Engineer: The target is a TY-Chap N-terminal domain-containing protein from Nocardia: MSVDGSDINAMSLDAAWQKFSAGLALTLSCMPAEAYLVLNAADGRYARFHMGTPVLWCEIVHNAQLAEEWRMPERVETLLQEHGWASPVDGQSVSWHRLVAWPVPFRAYELVADHISVALCHGVRVQAPTELSIDCWIRNSKEDFDISALRVVIEGRLRPEIE

The starting binder is an antibody Fv: VH: QVQLVQSGAEVKKPGSSVKVSCKASGYTFTRYIISWVRQAPGQGLEYLGYIISATGVANYNEKFKGRVTITADKSTSTAYMELSSLRSEDTAVYYCARSHPNRPPESPFDVWGQGTMVTVSS VL: DVVMTQSPLSLPVTLGQPASISCRSSQSLVDYEGDNLLNWFQQRPGQSPRRLIYKVSNRASGVPDRFSGSGSGTDFTLKISRVEAEDVGVYYCMQSLLTIHTFGQGTKLEIK

Computed backbone of the complex, before any changes:
Amino acid sequence: MSVDGSDINAMSLDAAWQKFSAGLALTLSCMPAEAYLVLNAADGRYARFHMGTPVLWCEIVHNAQLAEEWRMPERVETLLQEHGWASPVDGQSVSWHRLVAWPVPFRAYELVADHISVALCHGVRVQAPTELSIDCWIRNSKEDFDISALRVVIEGRLRPEIE
Amino acid sequence: QVQLVQSGAEVKKPGSSVKVSCKASGYTFTRYIISWVRQAPGQGLEYLGYIISATGVANYNEKFKGRVTITADKSTSTAYMELSSLRSEDTAVYYCARSHPNRPPESPFDVWGQGTMVTVSS
Amino acid sequence: DVVMTQSPLSLPVTLGQPASISCRSSQSLVDYEGDNLLNWFQQRPGQSPRRLIYKVSNRASGVPDRFSGSGSGTDFTLKISRVEAEDVGVYYCMQSLLTIHTFGQGTKLEIK
């Protein structure tokens, strides 16, 4: 099995990351307006999502925020650029970013989820989805939104009676 | 409750150094940035720089680069700001403040420390 | 380098009357999402600053609705519809578009 450096979809993901990618795509496709989702790993590694109206903004941590040992290799950065991710403007407080504009087929969410999985797994070397933690909220609301498809793959458990 | 508690006032001689601490509580320290801002008596606010608590990566206002060192200790949830080669013009209240490392809608500087007076006099 | 310029620097106001503070940046504060990253802080005498408004017009938790912000690009305004005694203090705008943020000079609001 080899990965062609010209196509991010050619990088292999194991079964755990494939399930994570599918769970993430479903979660992103159902995010309500002004919902936020942040996936954190140790040492400042993260992915972040914001559902605007009607644009989904997606972010991946940039090397400028990472200690040298966790930095994304140039090969992965190049693949992100080739797949529509923009690097931050010099001096600004934004990371790698991309948008998904409504209306889109579900495949658009699947592609973004695959990009996130590759960046976390191969880029900043999160070893398994279970190393991630989830922060989510809706701006100016006490209501939650459904992250069960993602929680199962990250936490490895059935829905708890108390969250 | 989210709090940033700073070390006590300091009186220093010109040419010496000062190290101010900022102890965080009530939140996950490693998910945020700690920034440092100073205010000379009767003057405005001046941003010194910040540290990403999770990674130890710091960034500085160019005006203070070379004299300011910002560090963090994850095990004690404490950030530090050290200013060297002190001059009388460094007399100020020094504040720490919290920001999210990304661009979230409710940051920056949503929580401030109480301030630490540093007086530099001969 | 983003320079933030406030006017006026001193603002005496009669209790119960409106107040308006202007802030101008040397460059646009619009980010990639189209948001303007301009914030307002209040510092009461003897206290630490506190956040009033972020992203131009969003009031921070606990900030009364008599405070409002407006503007875009390079020109921004903080308004207080009816000044109260507890509003005495210094008001600062701050850009957060760049990771090294910059403040305006401050506007000292006083009751006359």

Where do they meet?

Analyst: The site spans strands carrying Y46, R48, W57 and W137, a helical patch at Q65, and the V89 to V94 loop. Target residues have no prefix, while H: and L: mark the antibody's heavy and light chains, each numbered sequentially. All structures and binding effects here are computed, not measured.

Engineer: With the starting design as the reference, is it correct that H:R31L/H:E106A outperforms it?

Analyst: Incorrect; it is predicted to do far worse. H:R31 in CDR-H1 hydrogen-bonds to S133 and forms a salt bridge with D135, while H:E106 in CDR-H3 only grazes W137. The mutant cannot be placed reliably. Leucine can make neither polar bond, but either substitution could be responsible.

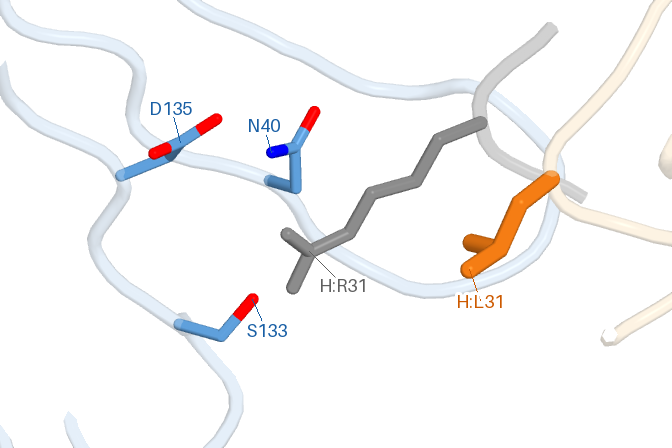
H:R31L near N40, S133 and D135, with the old side chain gray, the new one orange and target residues blue. Only one of the repeated predictions is pictured each time, with dashes for its possible hydrogen bonds; the text counts only contacts that most of the models share.

Engineer: Is H:T55L likely to gain or lose affinity?

Analyst: Likely to lose a great deal. H:T55 in CDR-H2 hydrogen-bonds to the Q65 backbone and rests against L66. With leucine, no dependable binding arrangement emerges, perhaps because it lacks the hydroxyl, adds bulk, or both.

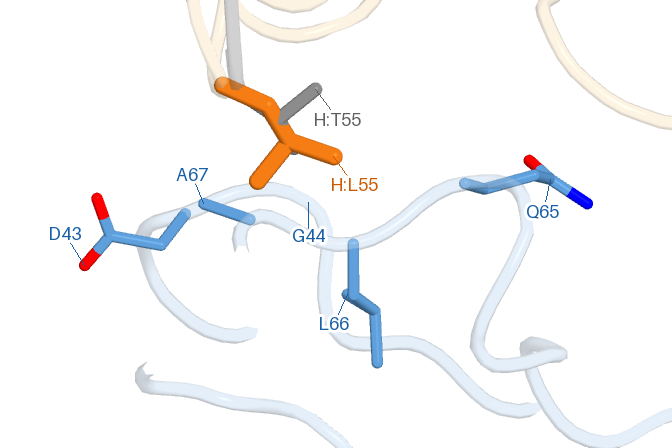
H:T55L overlaid on the earlier pose, near Q65 and L66.

Engineer: I only have budget for mutants that improve binding. Does H:T55S/L:L98Y qualify?

Analyst: It qualifies; predicted binding rises sharply, and it becomes the reference. Serine keeps the Q65 bond but gives up L66. In CDR-L3, L:Y98 retains leucine's packing against G91 and Q92 and adds a hydrogen bond to Q92. H:R31 also picks up N40. Tyrosine plausibly suits this polar loop, though the credit cannot be divided between the substitutions.

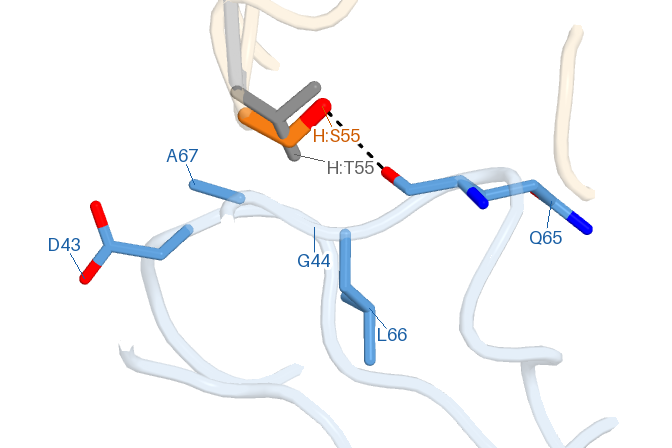
H:T55S near Q65 and L66.

Engineer: Does H:N102W/L:T99Q compromise binding?

Analyst: No, it is predicted to match the reference. H:N102 in CDR-H3 lies against V38 and Y46 and hydrogen-bonds to N40 and, through its backbone, R48. Tryptophan trades those bonds for packing against R48 and W137. L:Q99 keeps the backbone pairing with G91 but shifts its side-chain bond from G91 to Q92, and H:R103 gains V94 and a salt bridge to E59. Gains and losses may cancel.

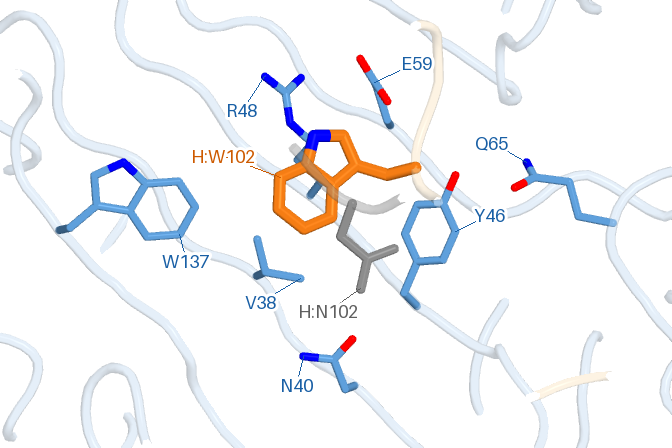
H:N102W among V38, N40, Y46, R48 and W137.

Engineer: Which binds more tightly, H:P104W or the reference?

Analyst: Neither; they look equivalent in the predictions. This CDR-H3 proline touches R48, whereas tryptophan meets S93, and H:R31 loses N40. The larger ring seems merely to relocate contact.

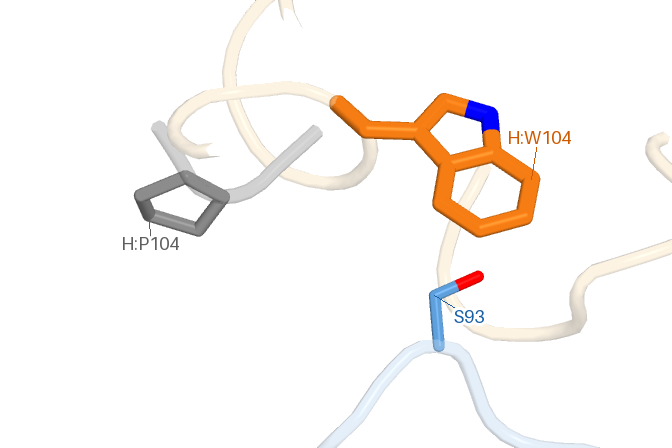
H:P104W near S93, with the old binder overlaid on the new pose.

Engineer: Is it correct that H:S55T/H:F109G outperforms the reference?

Analyst: Incorrect; its computed binding is far weaker. Threonine keeps the Q65 bond, and H:109 in CDR-H3 has no persistent target contact before or after, so contacts don't explain the drop. Glycine might loosen the loop's support, but its effect is not isolated.

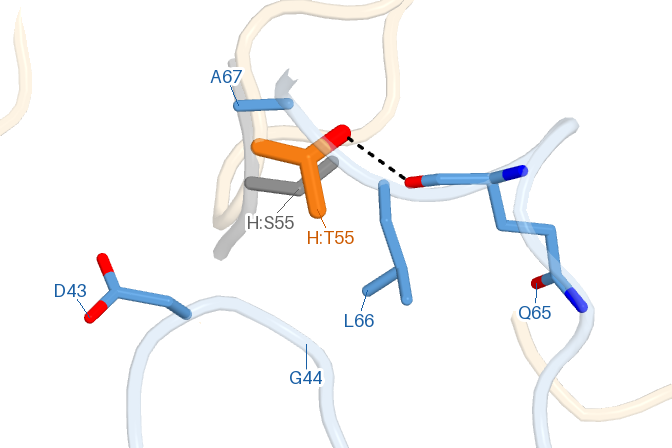
H:S55T near Q65 and L66.

Engineer: Should H:F109L gain or lose affinity?

Analyst: Likely neither; predicted affinity holds. Neither residue steadily engages the target. If this position supports the loop, leucine's hydrophobic bulk appears sufficient.

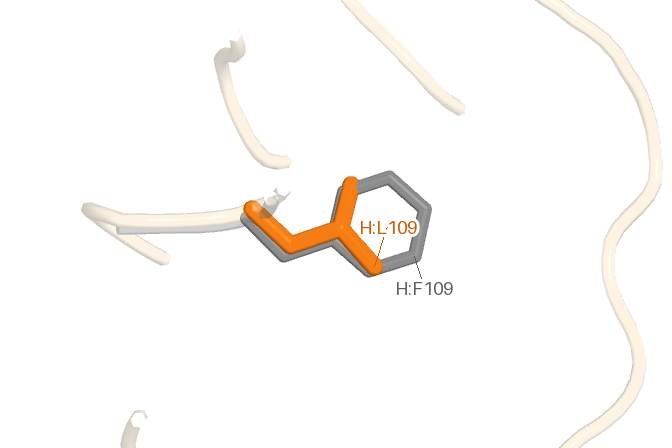
H:F109L, with no target residue close enough to draw.

Engineer: Does H:N102D qualify for my budget?

Analyst: It doesn't; predicted binding falls steeply. Aspartate forms a salt bridge with R48 and touches W137, but abandons V38, Y46 and the N40 bond. H:R31 also loses N40, and L:T99 its side-chain bond to G91. The charge may draw the loop toward R48 at the expense of the wider interface.

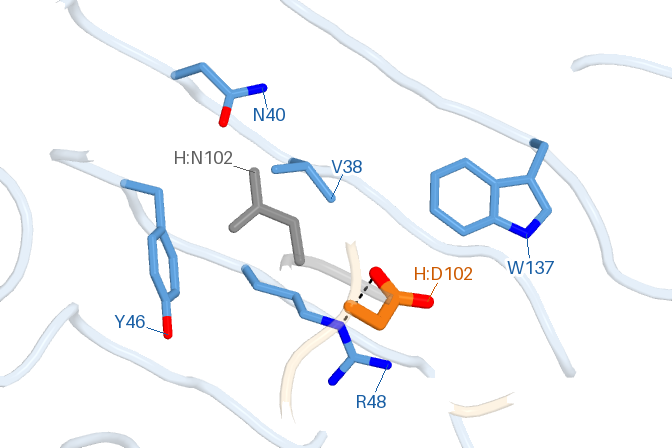
H:N102D among V38, N40, Y46, R48 and W137.

Engineer: Does H:P101I/H:E106Y compromise binding?

Analyst: No, modelled binding stays about level. H:P101 in CDR-H3 has no lasting contact, and isoleucine only brushes G44. At H:106, tyrosine exchanges a salt bridge with R139 for packing against R48, possibly an even trade.

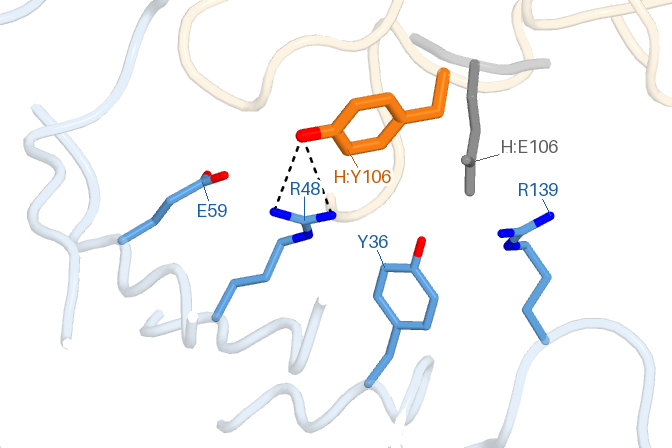
H:E106Y near R48 and R139.

Engineer: Between L:K55Y and the reference, which binds more tightly?

Analyst: Neither, by prediction. L:K55 in CDR-L2 puts a positive charge near R139. Tyrosine removes it without forming a stable contact, which suggests the repulsion costs little.

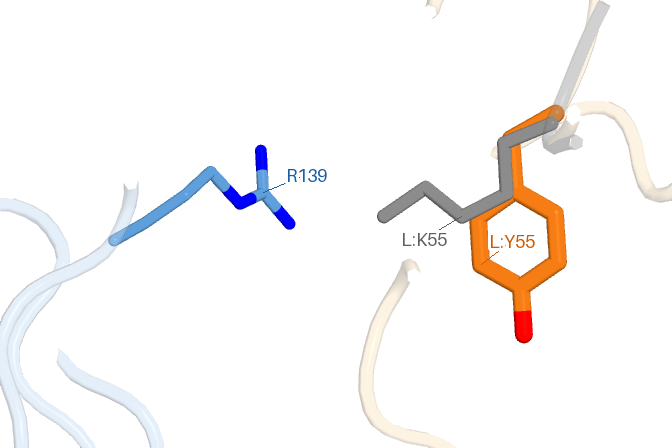
L:K55Y near R139.

Engineer: Is it correct to say H:R31K outperforms the reference?

Analyst: Incorrect; predicted performance is on par. Arginine touches N40 and hydrogen-bonds to S133, while lysine forms a salt bridge with D135. Either long, positive side chain seems to suit this patch.

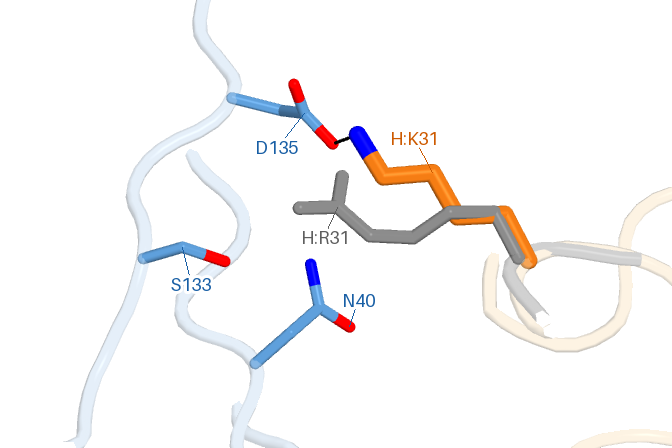
H:R31K near N40, S133 and D135.

Engineer: Would you expect H:S55L to gain or lose affinity?

Analyst: A large loss is expected. Serine's hydroxyl bonds to the Q65 backbone, and leucine again leaves the complex without a trustworthy pose. The same result in two backgrounds suggests a need for a small, polar side chain.

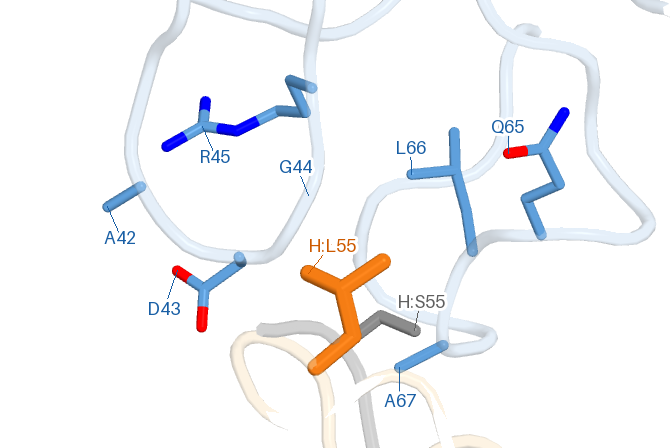
H:S55L overlaid on the earlier pose, near D43, G44, Q65 and L66.

Engineer: Does L:N58D earn a place in the budget?

Analyst: It doesn't; predicted binding is flat. This CDR-L2 asparagine hardly reaches R139, while aspartate forms a salt bridge with it. The cost of stripping water from the charges may offset their attraction.

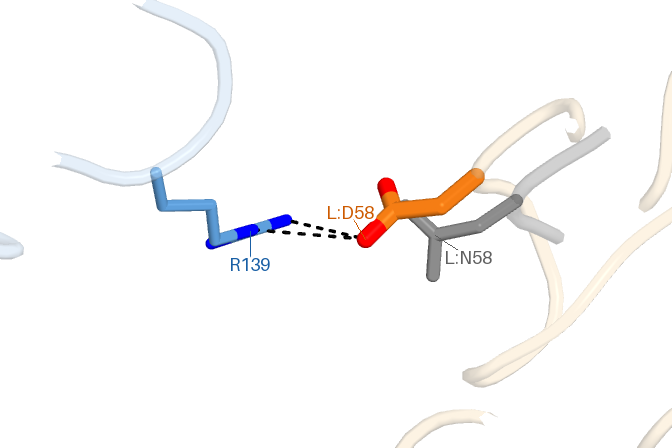
L:N58D near R139.

Engineer: Does H:P101Y compromise binding?

Analyst: No, it is a predicted improvement and becomes the reference. Where proline makes no lasting contact, tyrosine lies against G44, Y46 and Q65 and hydrogen-bonds to the G44 backbone. Its long ring and polar tip probably engage a surface that isoleucine scarcely reaches.

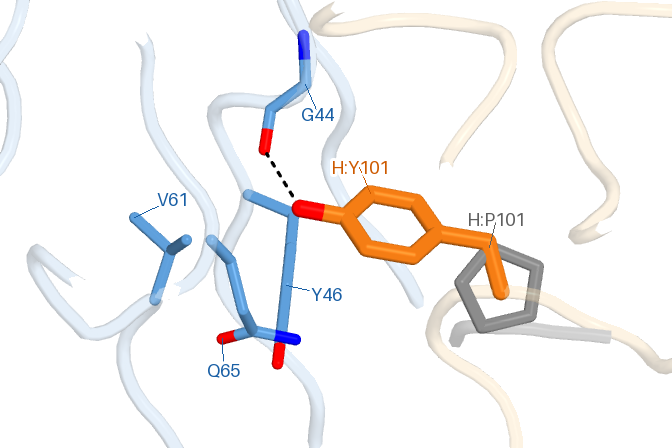
H:P101Y among G44, Y46, V61 and Q65.

Engineer: Compare H:R103M/L:T99S with this reference. Which binds more tightly?

Analyst: Neither; the predictions are about equal. H:R103 in CDR-H3 rests on W137. Methionine does too, adding D135 and a backbone hydrogen bond to R48. L:S99 keeps both bonds to G91 but loses S93, and L:N58 gains a bond to R139. Preserving the W137 and G91 contacts may be enough.

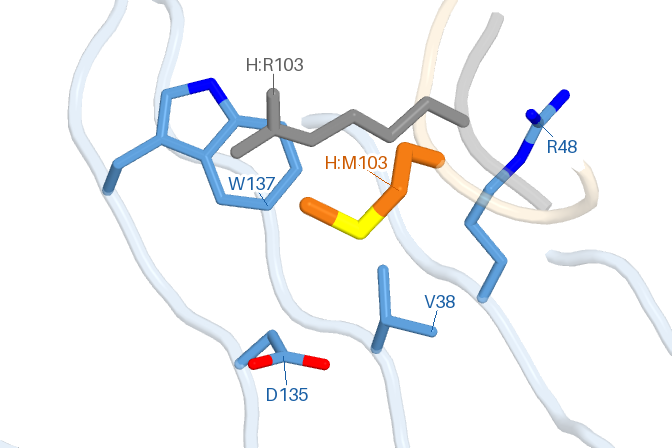
H:R103M near R48, D135 and W137.

Engineer: Which design is best overall?

Analyst: H:T55S/H:P101Y/L:L98Y, which has a confidently modelled interface and is predicted to bind far better than the start: VH: QVQLVQSGAEVKKPGSSVKVSCKASGYTFTRYIISWVRQAPGQGLEYLGYIISASGVANYNEKFKGRVTITADKSTSTAYMELSSLRSEDTAVYYCARSHYNRPPESPFDVWGQGTMVTVSS VL: DVVMTQSPLSLPVTLGQPASISCRSSQSLVDYEGDNLLNWFQQRPGQSPRRLIYKVSNRASGVPDRFSGSGSGTDFTLKISRVEAEDVGVYYCMQSLYTIHTFGQGTKLEIK

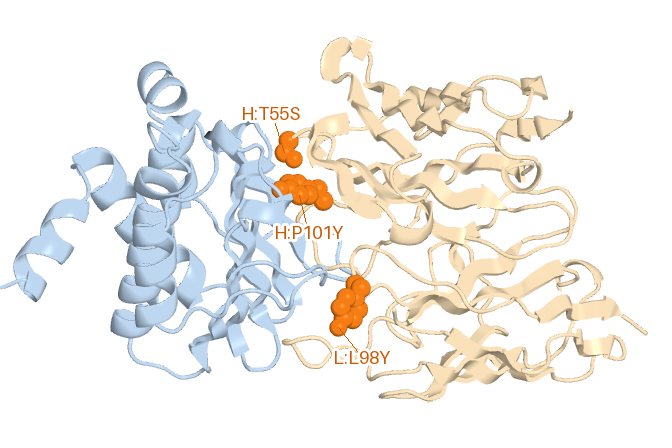
The final complex, with the target pale blue, the binder pale orange, and H:S55, H:Y101 and L:Y98 as orange spheres.

Engineer: What does this target want from a binder?

Analyst: The predictions favor side chains that combine packing with hydrogen bonds. Tyrosine at H:101 is the clearest case. Serine at H:55 and tyrosine at L:98 are favored as a pair, bonding to Q65 and Q92. H:31 suits arginine or lysine, and H:102 a neutral residue that stays against V38 and Y46. L:L97 and L:T99 hold the G91 to S93 stretch through backbone bonds. L:Y32 against W57 and E59, and H:K74 against D43, also form part of the modelled interface, though no mutant probes them.

The predictions argue against leucine at H:55, aspartate at H:102 and, less certainly, glycine at H:109. They give little reason to chase new salt bridges, especially at the cost of existing packing and hydrogen bonds.